The target was nitrogen regulatory protein P-II from Robiginitomaculum sp.

Target sequence: MAEFNEKQKKDASMIYNEITATVDVLAMKKVRLSLQKIGVPGISVFQVRGYGERKNFFRRGWMQQSNCVRVFAPEDQTDRIVNAIMDAAHSGMEGDGIIAVNPLSRFYNIRDKKRIDQ

Starting binder sequence: GAAEALEKAKAAVESLSDDNVSASLDAELDDEDGAFTISDIEIELKNDSPDEIEVTVTPNYGFDPDKKLFYLVDIIVTVTRNGETETETFPA

Computed backbone of the complex, before any changes:
């Protein structure tokens, strides 16, 4: 009885976060494998290339491919995931990237027509 | 399947190409125990037109808890040209 109620309360109060990271292209596979070891339920990987008519001959963000990963995770797994991405992507050099964590106000599964974060 | 989804995504990116734009997608399809992932994605974009063009290629993965492997769910290709966006989804 008490264990069942405790699990019910935990599930009902679970906060989910959107975790996004921009990482170096050389680190992307290592990041993906590290998240695989954790067993996150899924990831999105964004590979973006842009080019505009305005040109800067010294450095062009428009010419560089951005490499991003996005994971949705419950609050109690977020630090573990952030640390896994951090450790996999860290080199100590410029270009290692950033990680952002955004809390989700509402999180739904379309297939099941259910709200996940309750 | 995953190979077909990748080939369609490559074709979608290449369809941007014209006299002033050259676009292509390179990527590797990895197979581990029937779970496919895509690595080494490189988007080639040479744009000699006056347009602003952005190409985004997004493989989405699920997790197989029995195999403990990621597997490709779909690939989304999004193209924005002068602020107008077209999106296509290619299921694995």
């Amino acid at each position: 009885m008490a264990e069942f109620n405790e699990k019910q309360k935990k599930d009902a109060s679970m906060i989910y976060n959107e975790i996004t990271a921009t990482v170096d292209v050389l680190a992307m596979k290592k990041v993906r494998l590290s998240l695989q070891k954790i067993g996150v339920p899924g990831i999105s990987v964004f590979q973006v290339r842009g080019y505009g008519e305005r040109k800067n001959f010294f450095r062009r963000g428009w010419m560089q491919q951005s490499n991003c990963v996005r994971v949705f995770a419950p609050e109690d797994q977020t630090d573990r995931i952030v640390n896994a991405i951090m450790d996999a992507a860290h080199s100590g050099m410029e270009g290692d990237g950033i990680i952002a964590v955004n809390p989700l106000s509402r999180f739904y599964n379309i297939r099941d027509k259910k709200r996940i974060d309750q | 399947g995953a190979a077909e989804a990748l080939e369609k995504a490559k074709a979608a990116v290449e369809s941007l190409s014209d006299d002033n734009v050259s676009a292509s997608l390179d990527a590797e399809l990895d197979d581990e125990d029937g779970a496919f992932t895509i690595s080494d994605i490189e988007i080639e974009l040479k744009n000699d037109s006056p347009d602003e063009i952005e190409v985004t290629v997004t493989p989405n993965y699920g997790f197989d808890p029995d195999k403990k492997l990621f597997y490709l769910v779909d690939i989304i290709v999004t193209v924005t040209r002068n602020g107008e966006t077209e999106t296509e989804t290619f299921p694995a």

All structures and binding effects described here were computed predictions rather than measurements.

The first variant carried Phe63Glu in the binder, and it ranked worse than its parent, the starting design. Phe63, in strand 4, had rested against the target's Gly39 and Pro41 and made a main-chain hydrogen bond with Pro41. The variant could not be placed reliably on the target. A carboxylate was probably a poor substitute for a nonpolar ring against this uncharged loop.

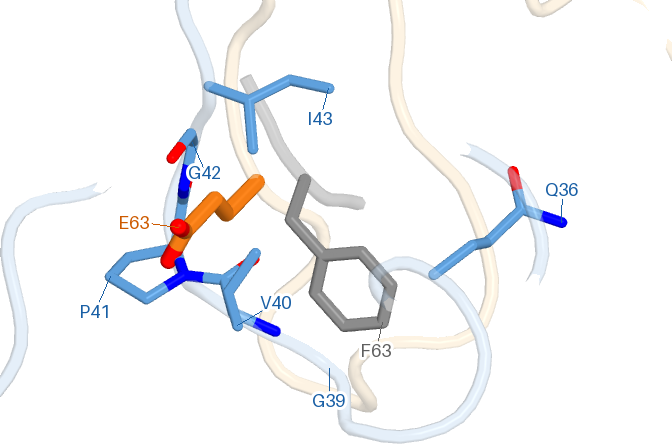
Phe63Glu laid onto the parent's pose near target Gly39, Val40 and Pro41, with the old side chain in gray, the new one in orange and target residues in blue. Each close-up shows one of several predicted models, with close polar atoms joined by dashes; only those that persist from model to model count as bonds in the text.

With Pro50Tyr, predicted binding was reduced. Pro50 sat in a binder loop and only grazed the target's Glu53, and the variant had no dependable binding geometry. So slight a contact explained little, though the proline's rigidity may have helped shape the loop leading into strand 4.

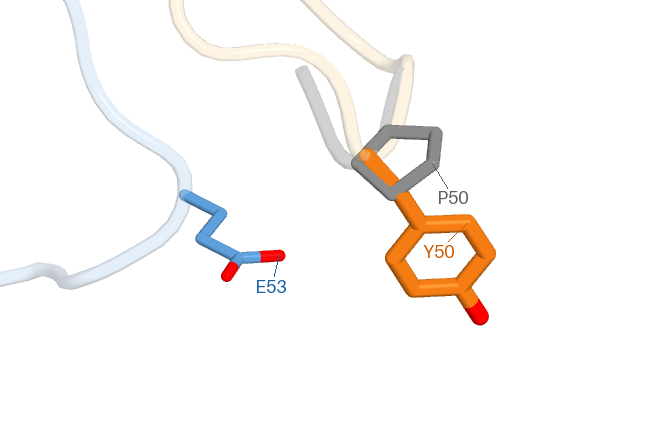
Pro50Tyr laid onto the parent's pose, beside target Glu53.

Tyr61Leu was disfavored by the calculation. In the parent, this strand 4 tyrosine lay against the target's Ile43 and Val45 while its backbone paired with Ile43. Leucine kept the hydrophobic character, yet the modelled complex became uncertain, suggesting that the patch was better covered by a broad aromatic ring.

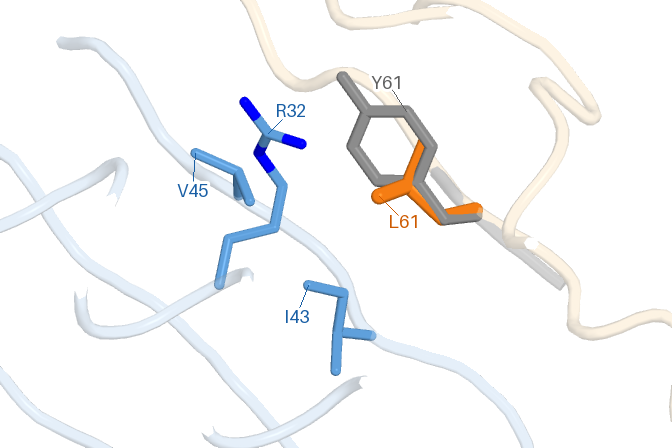
Tyr61Leu laid onto the parent's pose, with target Arg32, Ile43 and Val45.

The model judged Glu42Asn less likely to bind. Glu42, in binder strand 3, had been only marginally in contact with the target's Gln65. Asparagine removed the charge and shortened the side chain together, and without a trustworthy placement the two effects could not be separated.

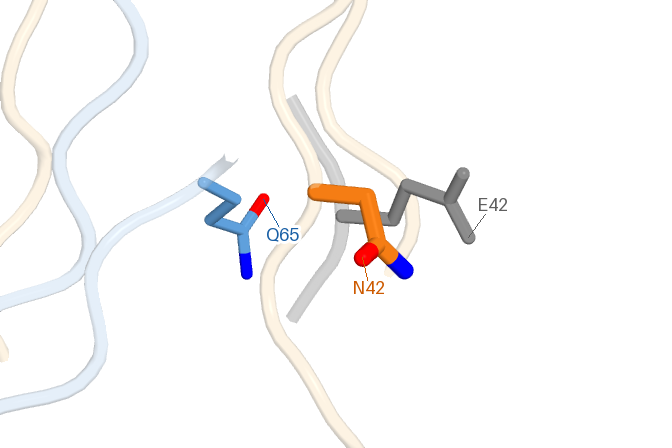
Glu42Asn laid onto the parent's pose, near target Gln65.

Pro59Trp ranked worse. Pro59 lay within strand 4, where it touched the target's Val45 and shared a backbone hydrogen bond with it. No convincing complex emerged with tryptophan, whose large indole may have been hard to fit where the two chains ran so close together.

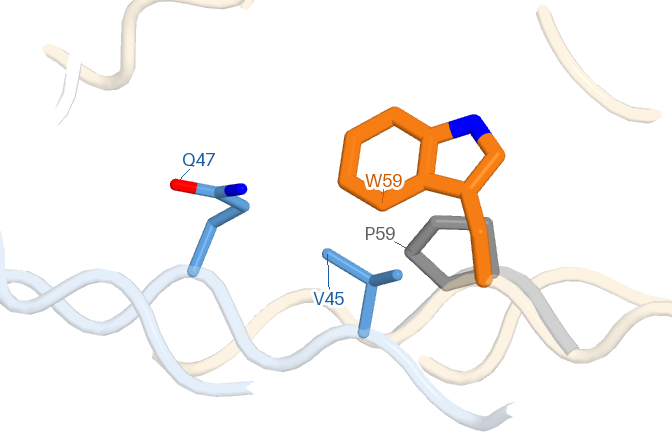
Pro59Trp laid onto the parent's pose, next to target Val45 and Gln47.

Predicted binding also fell with Ile53Asn. At the beginning of strand 4, Ile53 had engaged the target only through a main-chain hydrogen bond with Tyr51. Asparagine could in principle make the same bond, but the variant's position on the target was unresolved. The isoleucine side chain may have served to support the binder's own strand.

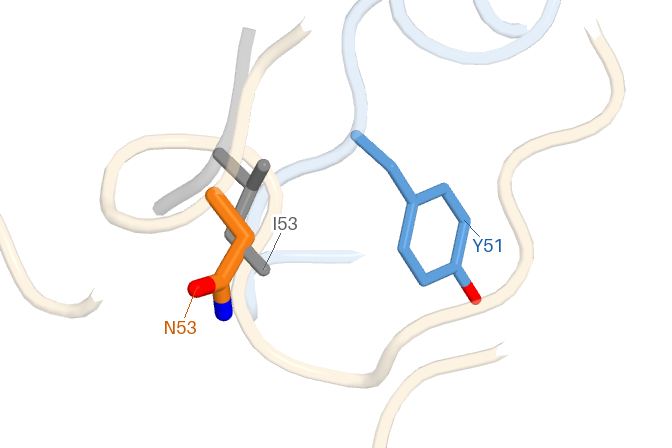
Ile53Asn laid onto the parent's pose, opposite target Tyr51.

Phe63His gave a variant less likely to bind, by the model. Histidine kept a flat ring where phenylalanine had met the target's Gly39 and Pro41, but a smaller and more polar one. As with glutamate, there was no reliable arrangement to inspect, and both results were consistent with a preference for a nonpolar surface here.

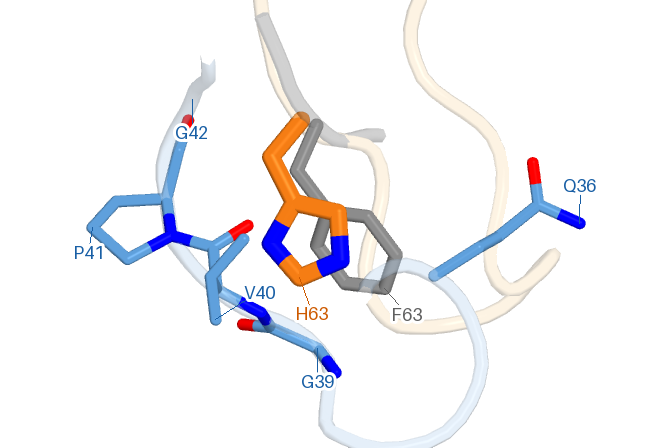
Phe63His laid onto the parent's pose, beside target Gln36 and the stretch from Gly39 to Gly42.

The calculation disfavored Lys68Gly. Lys68, in binder strand 5, had merely brushed the target's Gln36, so lost contact hardly accounted for the uncertain docking that followed. Glycine's flexibility may have loosened the strand carrying Phe70, which lay against the target's Arg32, Leu35, Gln36, Val40 and Ile43.

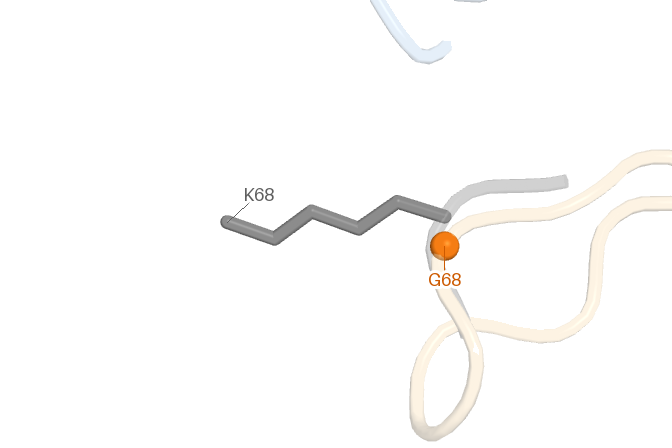
Lys68Gly laid onto the parent's pose, with no target residue near enough to be drawn.

Ile53Val ranked below the parent. Valine is beta-branched, suits strands and is just one carbon smaller, yet the model could not settle on a complex. The parent's backbone bond to the target's Tyr51 offered no explanation. If the side chain mattered within the binder, its exact size apparently counted too.

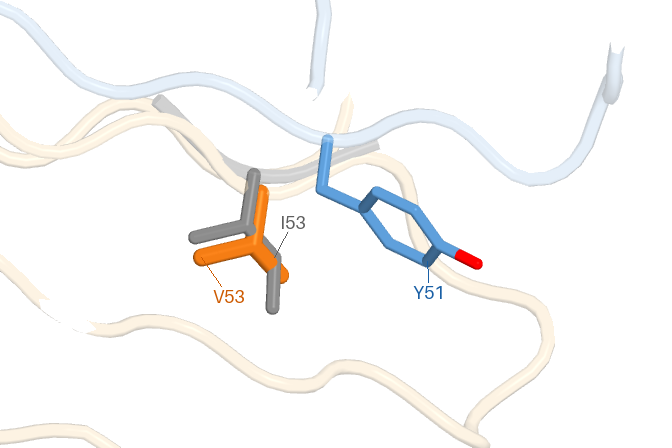
Ile53Val laid onto the parent's pose, opposite target Tyr51.

For Asn60Thr, predicted binding was reduced. Asn60, in strand 4, had hydrogen-bonded to the target's Ser44. Threonine can also form hydrogen bonds, but its shorter reach may not have served here. That remained conjecture, since the variant's binding mode was poorly defined.

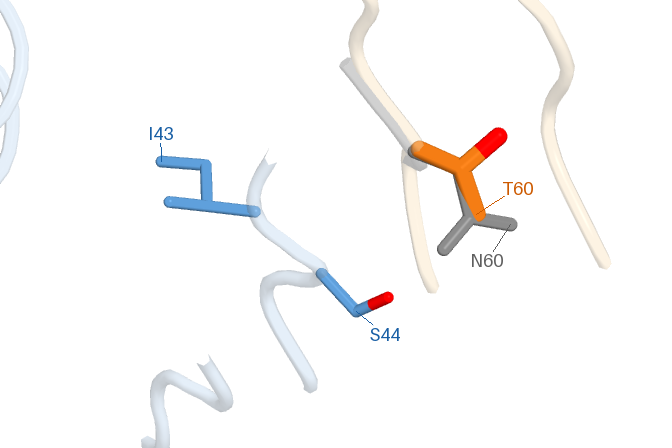
Asn60Thr laid onto the parent's pose, near target Ile43 and Ser44.

Pro59Ile ranked far better and became the new parent. Ile59 kept the main-chain bond with the target's Val45, although it no longer packed against that residue as proline had. Elsewhere, the binder's Ile41 and Ile43 gained backbone hydrogen bonds to the target's Gln47, and binder Thr56 came against target Phe46. Some contacts were given up: the bonds from binder Thr37 to target Arg32 and from binder Ile41 to target Gln65, and the packing of binder Ile43 against target Val48.

The gain therefore seemed to come from the strand's conformation more than from any new contact of the side chain. Proline lacks an amide hydrogen and distorts beta strands, whereas isoleucine favors them, and a more regular strand 4 could have seated its neighbors better. Removing proline was not enough by itself, as tryptophan had shown, so a compact, branched shape probably mattered as well.

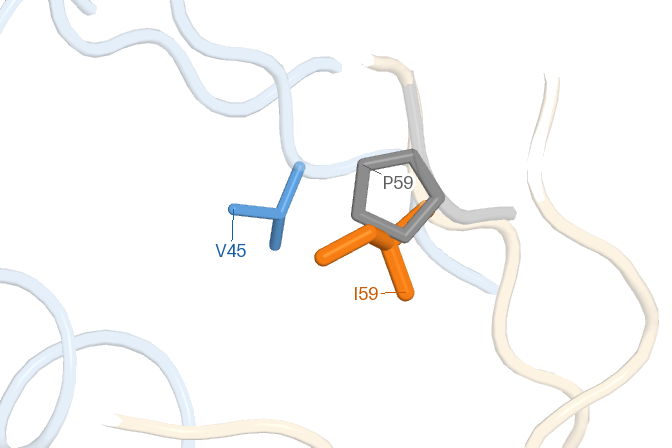
Pro59Ile in the binder, across from target Val45.

On this new parent, Asn47Phe was strongly disfavored by the calculation. Asn47, in binder strand 3, had lain against the target's Tyr51. Phenylalanine did so too, but the binder shifted on the target. Pairing two aromatic rings can look attractive, yet here the larger, nonpolar side chain seemed to be accommodated only by disturbing the wider interface.

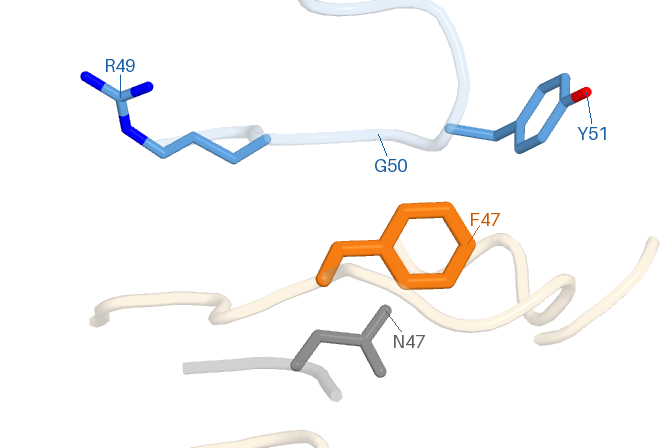
Asn47Phe with the old binder laid onto the new pose, near target Arg49, Gly50 and Tyr51.

Glu42Gln improved predicted binding and was carried forward alongside Ile59. In the parent, Glu42 had only skimmed the target's Gln47 and Arg49. Gln42 formed a hydrogen bond with the target's Gln65, and the bond between binder Thr37 and target Arg32 returned. Glutamine kept glutamate's length while offering an amide that could both donate and accept. Asparagine may have been too short to do the same, although it had been tried on a different parent.

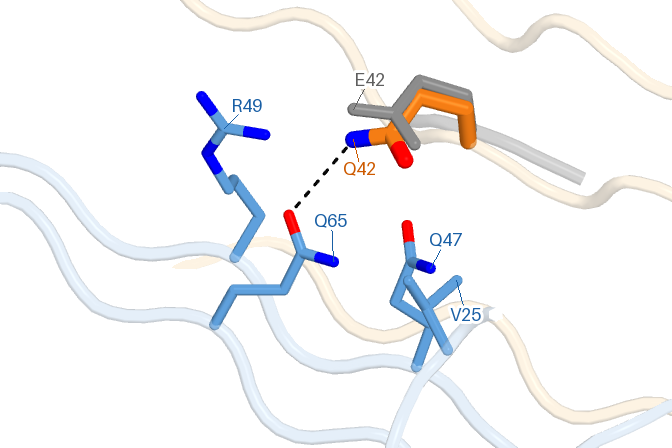
Glu42Gln among target Val25, Gln47, Arg49 and Gln65.

Ile53Tyr was less likely to bind, by the model, than the parent with Ile59 and Gln42. The main-chain bond to the target's Tyr51 survived, but strand 3 suffered: binder Gln42 lost its bond to target Gln65, and binder Leu45 and Asn47 drew away from target Arg49 and Tyr51, respectively. Together with the asparagine and valine results, this suggested that isoleucine had the right size and shape to keep the neighboring strand in place.

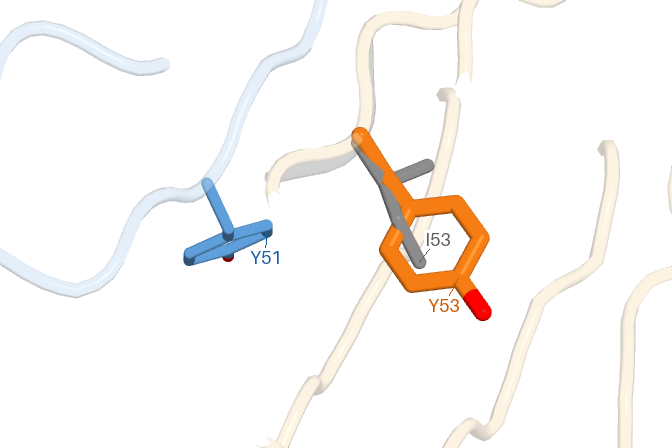
Ile53Tyr in the binder, opposite target Tyr51.

Thr56Val ranked worse. Thr56, in strand 4, had touched both Phe46 and Val48 of the target, whereas valine retained only Val48. The two side chains are nearly the same shape, with a methyl in place of a hydroxyl, so why the Phe46 contact went was unclear. Added hydrophobicity brought no predicted benefit, even beside two nonpolar residues.

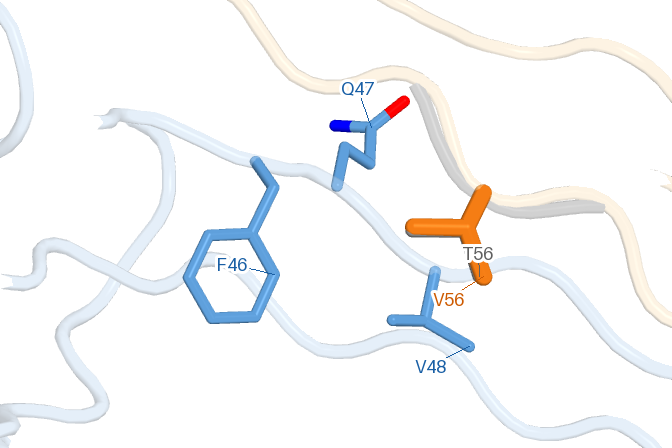
Thr56Val alongside target Phe46, Gln47 and Val48.

Phe63His, now made on the parent with Ile59 and Gln42, reduced predicted binding. This time the contacts could be read. His63 kept the packing against the target's Gly39 and Pro41 and the main-chain bond with Pro41, and it added a hydrogen bond to the backbone of target Gln36. The extra bond presumably did not repay the cost of moving a polar ring out of water and giving up phenylalanine's hydrophobic surface.

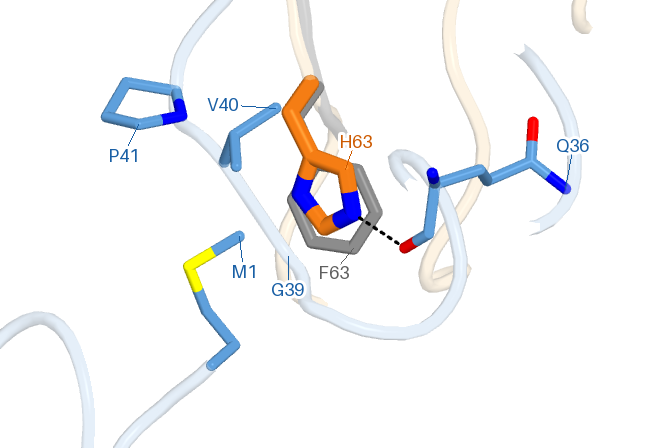
Phe63His near target Gln36, Gly39, Val40 and Pro41.

The best design overall carried Pro59Ile and Glu42Gln. It ranked far better than the starting design, and its interface was predicted with confidence.

Final binder sequence: GAAEALEKAKAAVESLSDDNVSASLDAELDDEDGAFTISDIQIELKNDSPDEIEVTVTINYGFDPDKKLFYLVDIIVTVTRNGETETETFPA

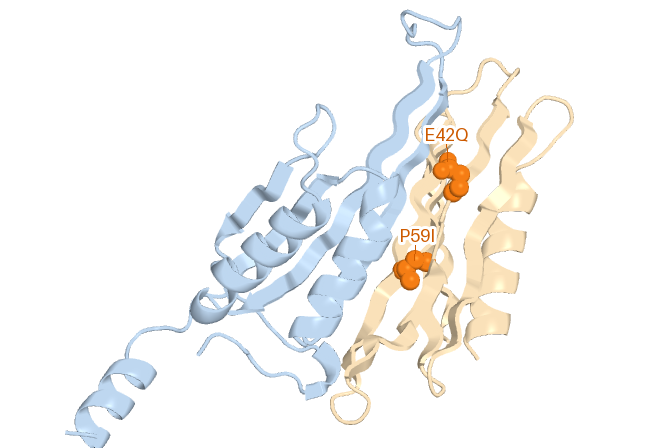
The whole final complex, with the target in pale blue, the binder in pale orange and the side chains that differ from the start as orange spheres.

What the predictions favored for this target was, above all, a regular beta strand paired along its own. Binder residues 53, 55, 57, 59, 61 and 63 made main-chain bonds with the target's Tyr51, Arg49, Gln47, Val45, Ile43 and Pro41, respectively. Within that strand, isoleucine was preferred at 59 over proline or tryptophan, and at 53 over every replacement tried, even though both met the target through their backbones.

Aromatic rings were favored where the binder covered nonpolar surface: Tyr61 over the target's Ile43 and Val45, and Phe63 over its Gly39 and Pro41. Binder Phe70 made extensive contact with the target's helix and the adjoining residues, but was never varied. Elsewhere the predictions preferred polar side chains of particular lengths: binder Gln42 reaching target Gln65, Asn60 at target Ser44, Thr56 against target Phe46 and Val48, and Asn47 beside target Tyr51, to whose backbone it hydrogen-bonded in the final model. The binder's Thr37 and Ser39 also bonded to the target's Arg32.

The calculations argued against bulky rings at binder positions 47, 53 and 59, against charged or polar replacements for Phe63, and against assuming that Pro50 or Lys68 could be freely changed because they scarcely met the target. Keeping the paired strands well seated appeared to matter more to predicted binding than adding any isolated contact.